The target is the signal recognition particle 19 kDa protein from Euryarchaeota.

Target sequence: MKKMSIWLSNIDSARSRVEGRKIAKGLAIKDPSLSEISSAAEHLNLDPESAETQYPKDQGKDDRSPGRILVEKKYPKARTMKLICDEIRRIRQTTER

Starting minibinder: GGPPPSEDEFDRLLPRVKAELAALQPLSGDDADQIDDLLDQAYEQGKSADQIRAFVRERFAALQ

Every structure and binding outcome here is a computed prediction, and nothing has been measured.

The first design puts histidine in place of Asp11 on the binder's first helix and methionine in place of Asp33 on its second. Asp11 forms salt bridges with the target's Arg17 and Arg21, touches Ala24 and hydrogen bonds to the Lys25 backbone. Asp33 pairs with target Lys73 and bonds to the Lys77 backbone. In prediction, the variant looks like a worse binder than the start, which remains the incumbent, or best design so far. It has no reliable placement on the target, plausibly because acids facing basic residues are gone.

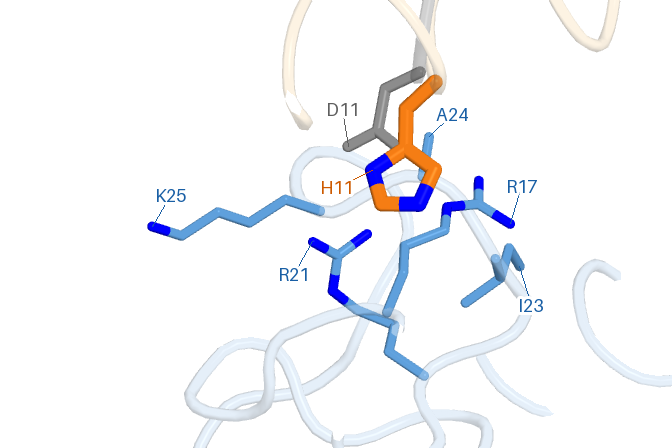
Histidine (orange) in place of Asp11 (gray), overlaid on the earlier pose near target Arg17, Arg21 and Lys25 (blue). Throughout, dashed lines are the polar contacts of just the one model drawn; only those that persist from model to model count as bonds in the text.

Next comes asparagine in place of Glu7, a first-helix residue that rests against target Ser16 and Arg17, bonds to the Arg17 backbone and pairs with Arg21. Predicted binding is sharply reduced, and no dependable pose emerges. Asparagine can hydrogen bond but has no charge, so losing the salt bridge is a likely cause.

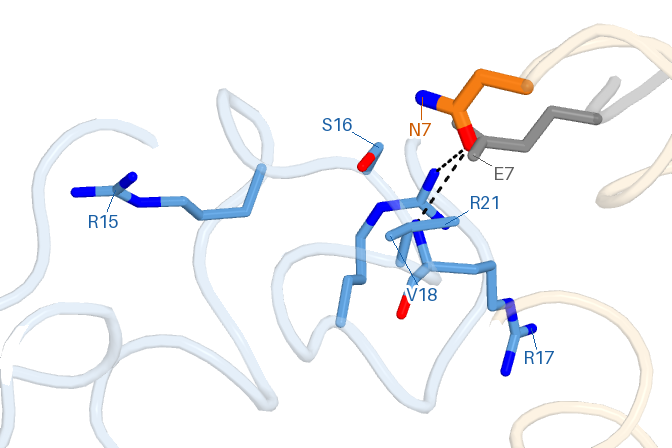
Asparagine in place of Glu7, with target Ser16, Arg17 and Arg21.

Another design combines lysine in place of Glu7 with glutamate in place of Asp30, a second-helix partner of target Lys2 and Lys73. Against the incumbent, these mutations are predicted to make a far poorer binder, whose position is uncertain. Position 30 keeps its charge, so suspicion falls on the new lysine, which could repel target Arg21.

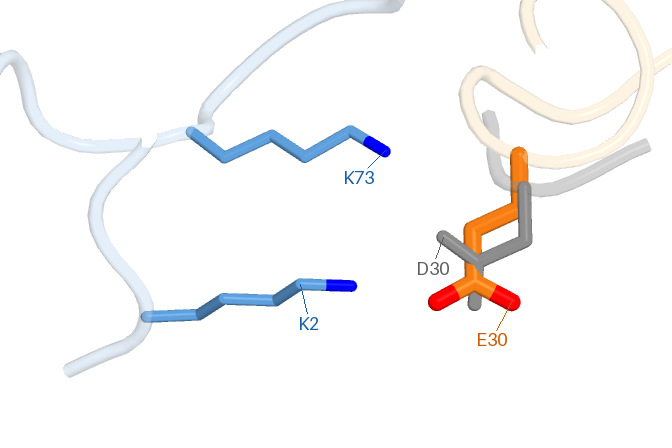
Glutamate in place of Asp30, overlaid on the earlier pose beside target Lys2 and Lys73.

Lysine in place of Glu7 now comes with valine in place of Phe10, whose ring lies against target Arg17. Expected affinity is severely compromised, and the contacts cannot be read with confidence. Besides the charge reversal, valine removes a flat surface of the kind arginine often favors, though its own cost is unclear.

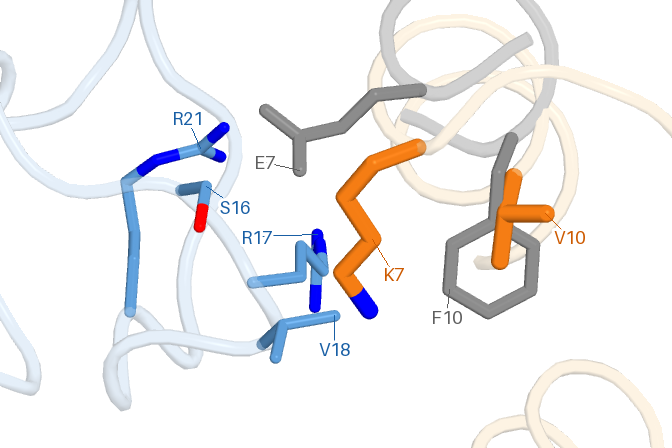
Lysine and valine in place of Glu7 and Phe10, overlaid on the earlier pose near target Arg17 and Arg21.

Aspartate in place of Glu7 shortens the acid facing target Arg21, while methionine in place of Asp33 removes the one facing Lys73. The computation predicts much weaker binding, with no trustworthy pose. Both designs containing Met33 lose, which hints that Asp33's polar contacts matter, but neither tests it alone.

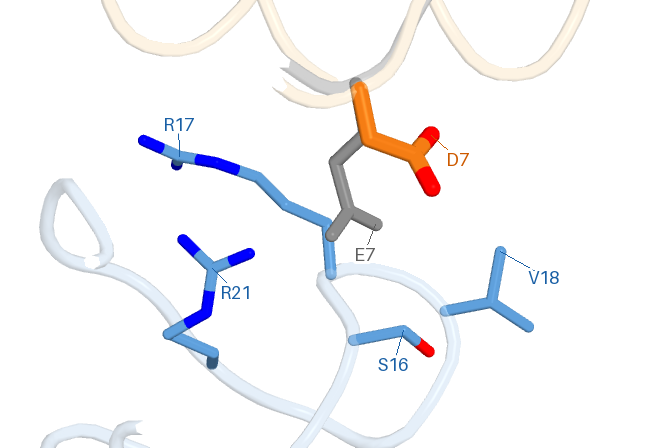
Aspartate in place of Glu7, overlaid on the earlier pose near target Ser16, Arg17 and Arg21.

On the binder's second helix, asparagine goes in place of Gly29, which only grazes target Lys73 and Pro76. The modelled variant looks like a better binder and becomes the incumbent. Asn29 settles against Tyr75 and Pro76 in a target loop, probably supplying contact surface that glycine lacks.

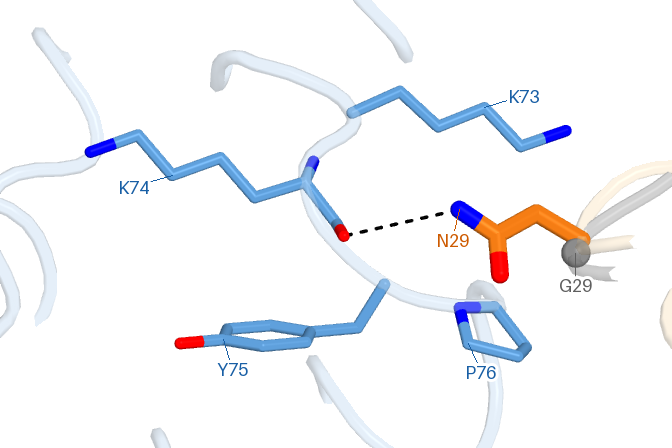
Asparagine in place of Gly29, with target Tyr75 and Pro76.

The next design has aspartate in place of Glu7, alanine in place of Pro15 and glutamate in place of Asn29. This alters the partners of target Arg21 and Pro76, while Pro15, in the first helix, has no lasting target contact. Computed binding is greatly reduced. With no credible pose, the contacts cannot say which mutation is responsible.

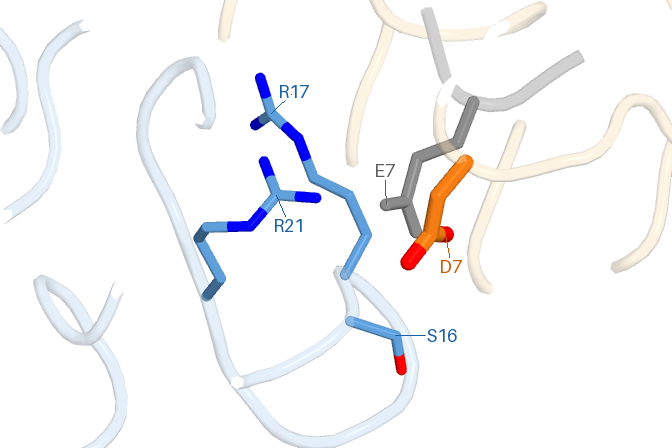
Aspartate in place of Glu7, with target Ser16, Arg17 and Arg21.

Glutamate in place of Lys18, which skims target Ala78, is joined by threonine in place of Asn29 and arginine in place of Asp33, both facing the target's Lys73 to Lys77 stretch. The result is predicted to be a much poorer binder than the incumbent. Its placement is unresolved, but arginine near those lysines is a plausible source of repulsion.

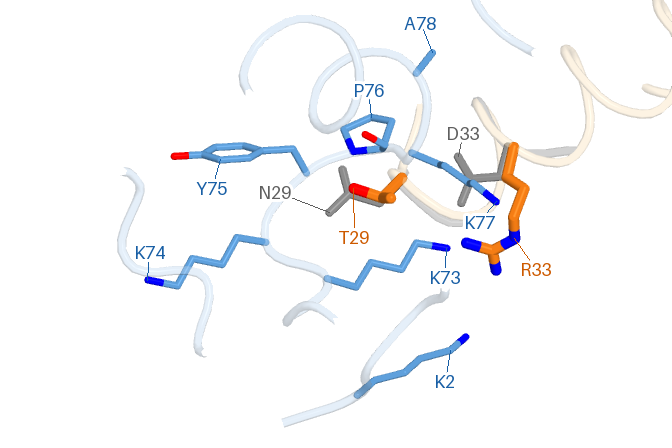
Arginine and threonine in place of Asp33 and Asn29, overlaid on the earlier pose near target Lys73, Pro76 and Lys77.

Aspartate in place of Glu7 returns, with valine in place of both Leu14 and Ala32. Leu14 brushes target Arg17 from the first helix, and Ala32 meets target Pro76 from the second. Predicted affinity is greatly improved, and all three mutations enter the incumbent.

Asp7 keeps the contact with target Ser16, the Arg17 backbone bond and the Arg21 salt bridge, while Val32 stays against Pro76. Elsewhere, binder Asp8 gains a salt bridge to target Lys25, and Asp33 now nestles against Pro76 and Lys77. The helices may simply seat better together. The shorter acid evidently can serve at position 7, so its earlier losses probably reflect the accompanying mutations.

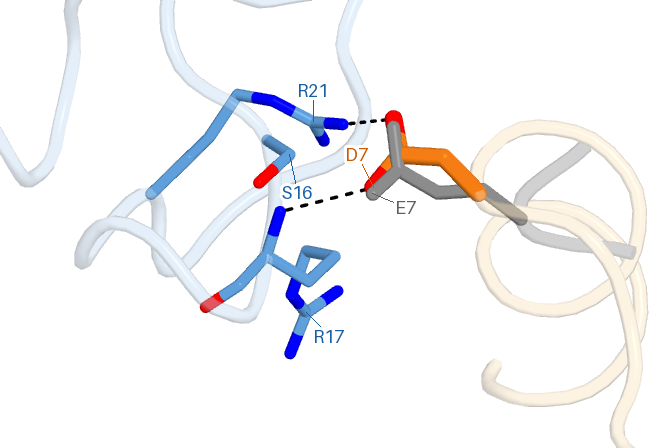
Aspartate in place of Glu7, beside target Ser16, Arg17 and Arg21.

Proline goes in place of Asp33, which engages target Lys73, Pro76 and Lys77. The calculation predicts greatly weakened binding and gives no reliable arrangement. Proline removes the charge and tends to disturb helices, and either effect could explain the loss.

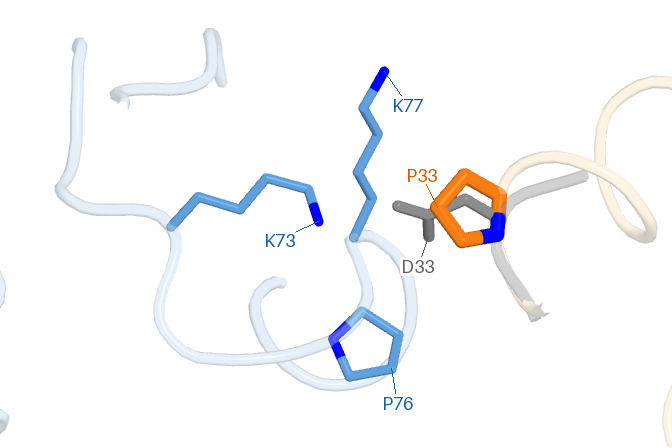
Proline in place of Asp33, overlaid on the earlier pose near target Lys73, Pro76 and Lys77.

Lysine in place of Asp7, the partner of target Ser16, Arg17 and Arg21, is tried alone. This variant looks like a far worse binder in prediction, with no settled pose. The loss belongs to this mutation, and it fits the idea that an arginine-rich patch disfavors positive charge.

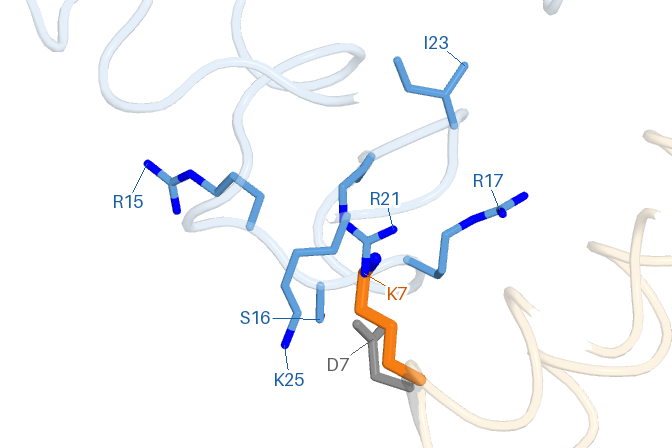
Lysine in place of Asp7, overlaid on the earlier pose near target Arg17 and Arg21.

Next, tyrosine in place of Phe10 changes the ring against target Arg17, and aspartate in place of Asn29 changes the side chain against Tyr75 and Pro76. Modelled binding is improved, and both mutations carry forward. Tyr10 still lies against Arg17, while Asp29 keeps only Pro76. The contacts do not explain the gain, though extra negative charge may suit the target's nearby lysines.

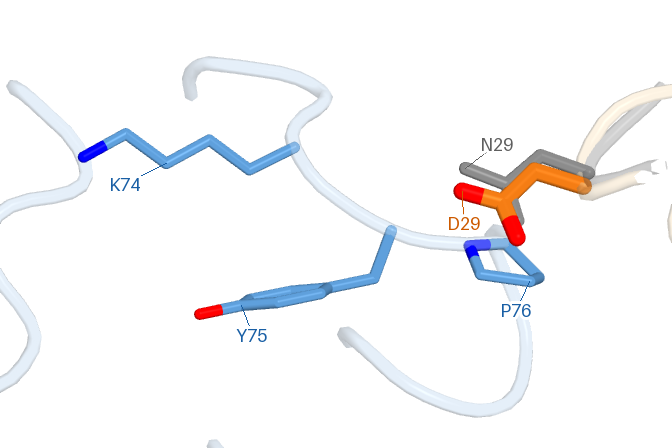
Aspartate in place of Asn29, with target Lys74, Tyr75 and Pro76.

Tyrosine in place of Asp7 puts an aromatic ring where an acid pairs with target Arg21. Against the incumbent, it is predicted to give a far poorer binder. The pose changes, with Tyr7 lying along target Lys74, Tyr75 and Pro76 and bonding to the Lys74 backbone. These new contacts apparently cannot make up for the acid's anchoring role.

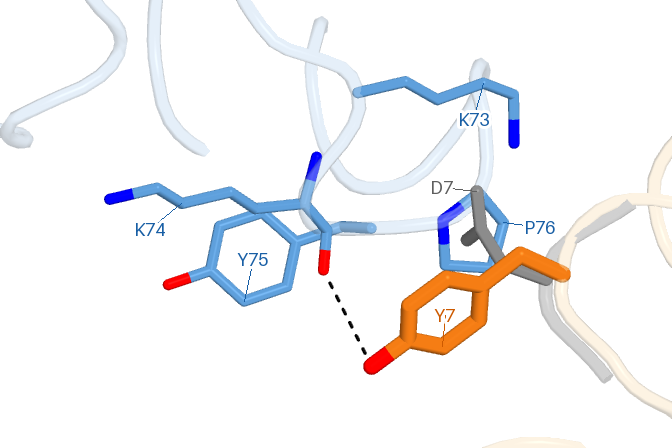
Tyrosine in place of Asp7, with the old binder overlaid on the new pose near target Lys74, Tyr75 and Pro76.

Another design has phenylalanine in place of Asp11, leucine in place of Val32 and valine in place of Asp40. On the target, Asp11 pairs with Arg17 and Arg21, Val32 touches Pro76, and Asp40 reaches from the binder's second helix to Arg17 and Lys22. Computed affinity is badly compromised, with no convincing placement. Trading salt bridges for hydrophobic side chains is the likeliest reason, although no mutation is isolated.

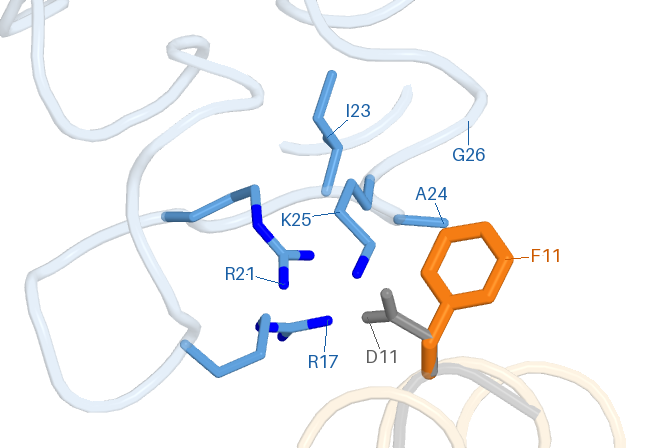
Phenylalanine in place of Asp11, overlaid on the earlier pose near target Arg17, Arg21 and Lys25.

Phenylalanine in place of Tyr10, beside target Arg17, comes with glutamate in place of Asp37 and phenylalanine in place of Arg57. The latter two, on the binder's second and third helices, make no consistent target contact. The computation predicts weaker binding. Phe10 still meets Arg17 and the others remain unengaged, so contacts offer no explanation. A preference for tyrosine is possible but unproven.

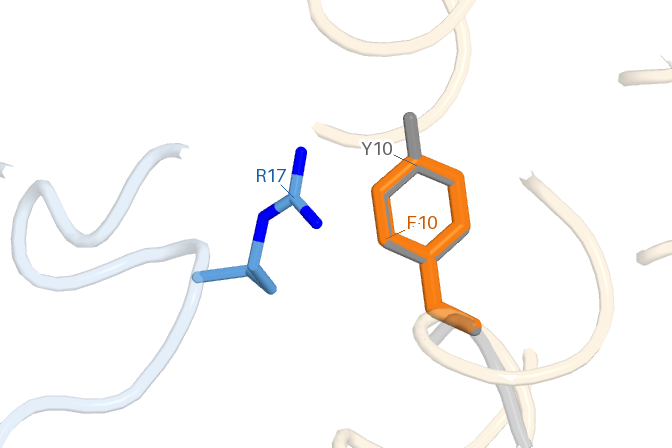
Phenylalanine in place of Tyr10, with target Arg17.

Leucine in place of Val14 restores the starting residue at a position in only glancing contact with target Arg17. As modelled, the variant looks like a worse binder, so valine stays. Leucine's own contact is just as faint, but binder Asp7 now leans on Arg17 and Asp8 loses its salt bridge to target Lys25. Valine may therefore help indirectly, through how the first helix sits.

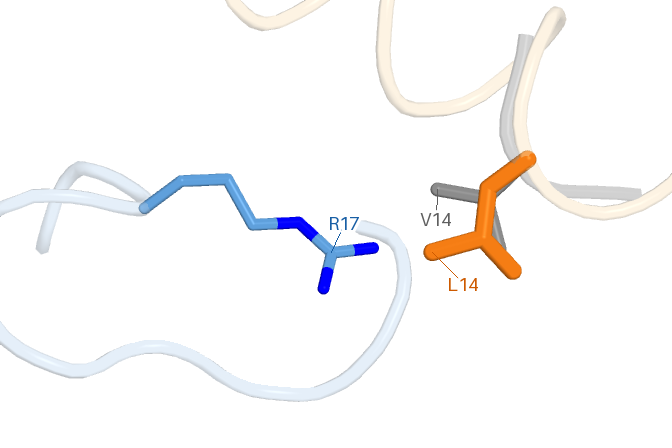
Leucine in place of Val14, with target Arg17.

The best design overall differs from the start by carrying Asp7, Tyr10, Val14, Asp29 and Val32. It has a confidently modelled interface and is predicted to bind far better.

Its sequence: GGPPPSDDEYDRLVPRVKAELAALQPLSDDDVDQIDDLLDQAYEQGKSADQIRAFVRERFAALQ

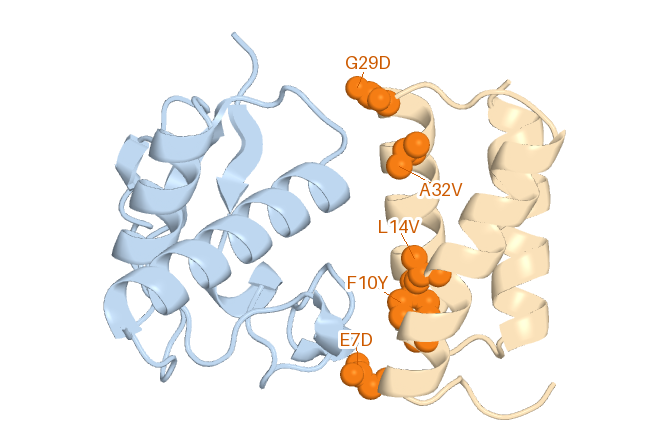
The final complex, with the target pale blue, the binder pale orange and side chains that differ from the start as orange spheres.

The predictions favor a binder that meets this basic surface with well-placed acids. The clearest case is position 7, where aspartate or glutamate pairs with target Arg21. Binder Asp8, Asp11 and Asp40 extend the salt bridges across target Arg17, Arg21, Lys22 and Lys25, while the rings of binder Tyr10 and Tyr43 rest against Arg17. At position 14, valine is preferred to leucine.

Around target Pro76, the favored design offers compact side chains, Asp29 and Val32, with Asp33 engaging target Lys73 and the Lys77 backbone. The predictions disfavor neutral or positive residues at position 7 and proline at 33, and rank glycine below asparagine at 29. Other replacements of the acids at 11, 33 and 40 also look best avoided, though that evidence comes from combined mutations.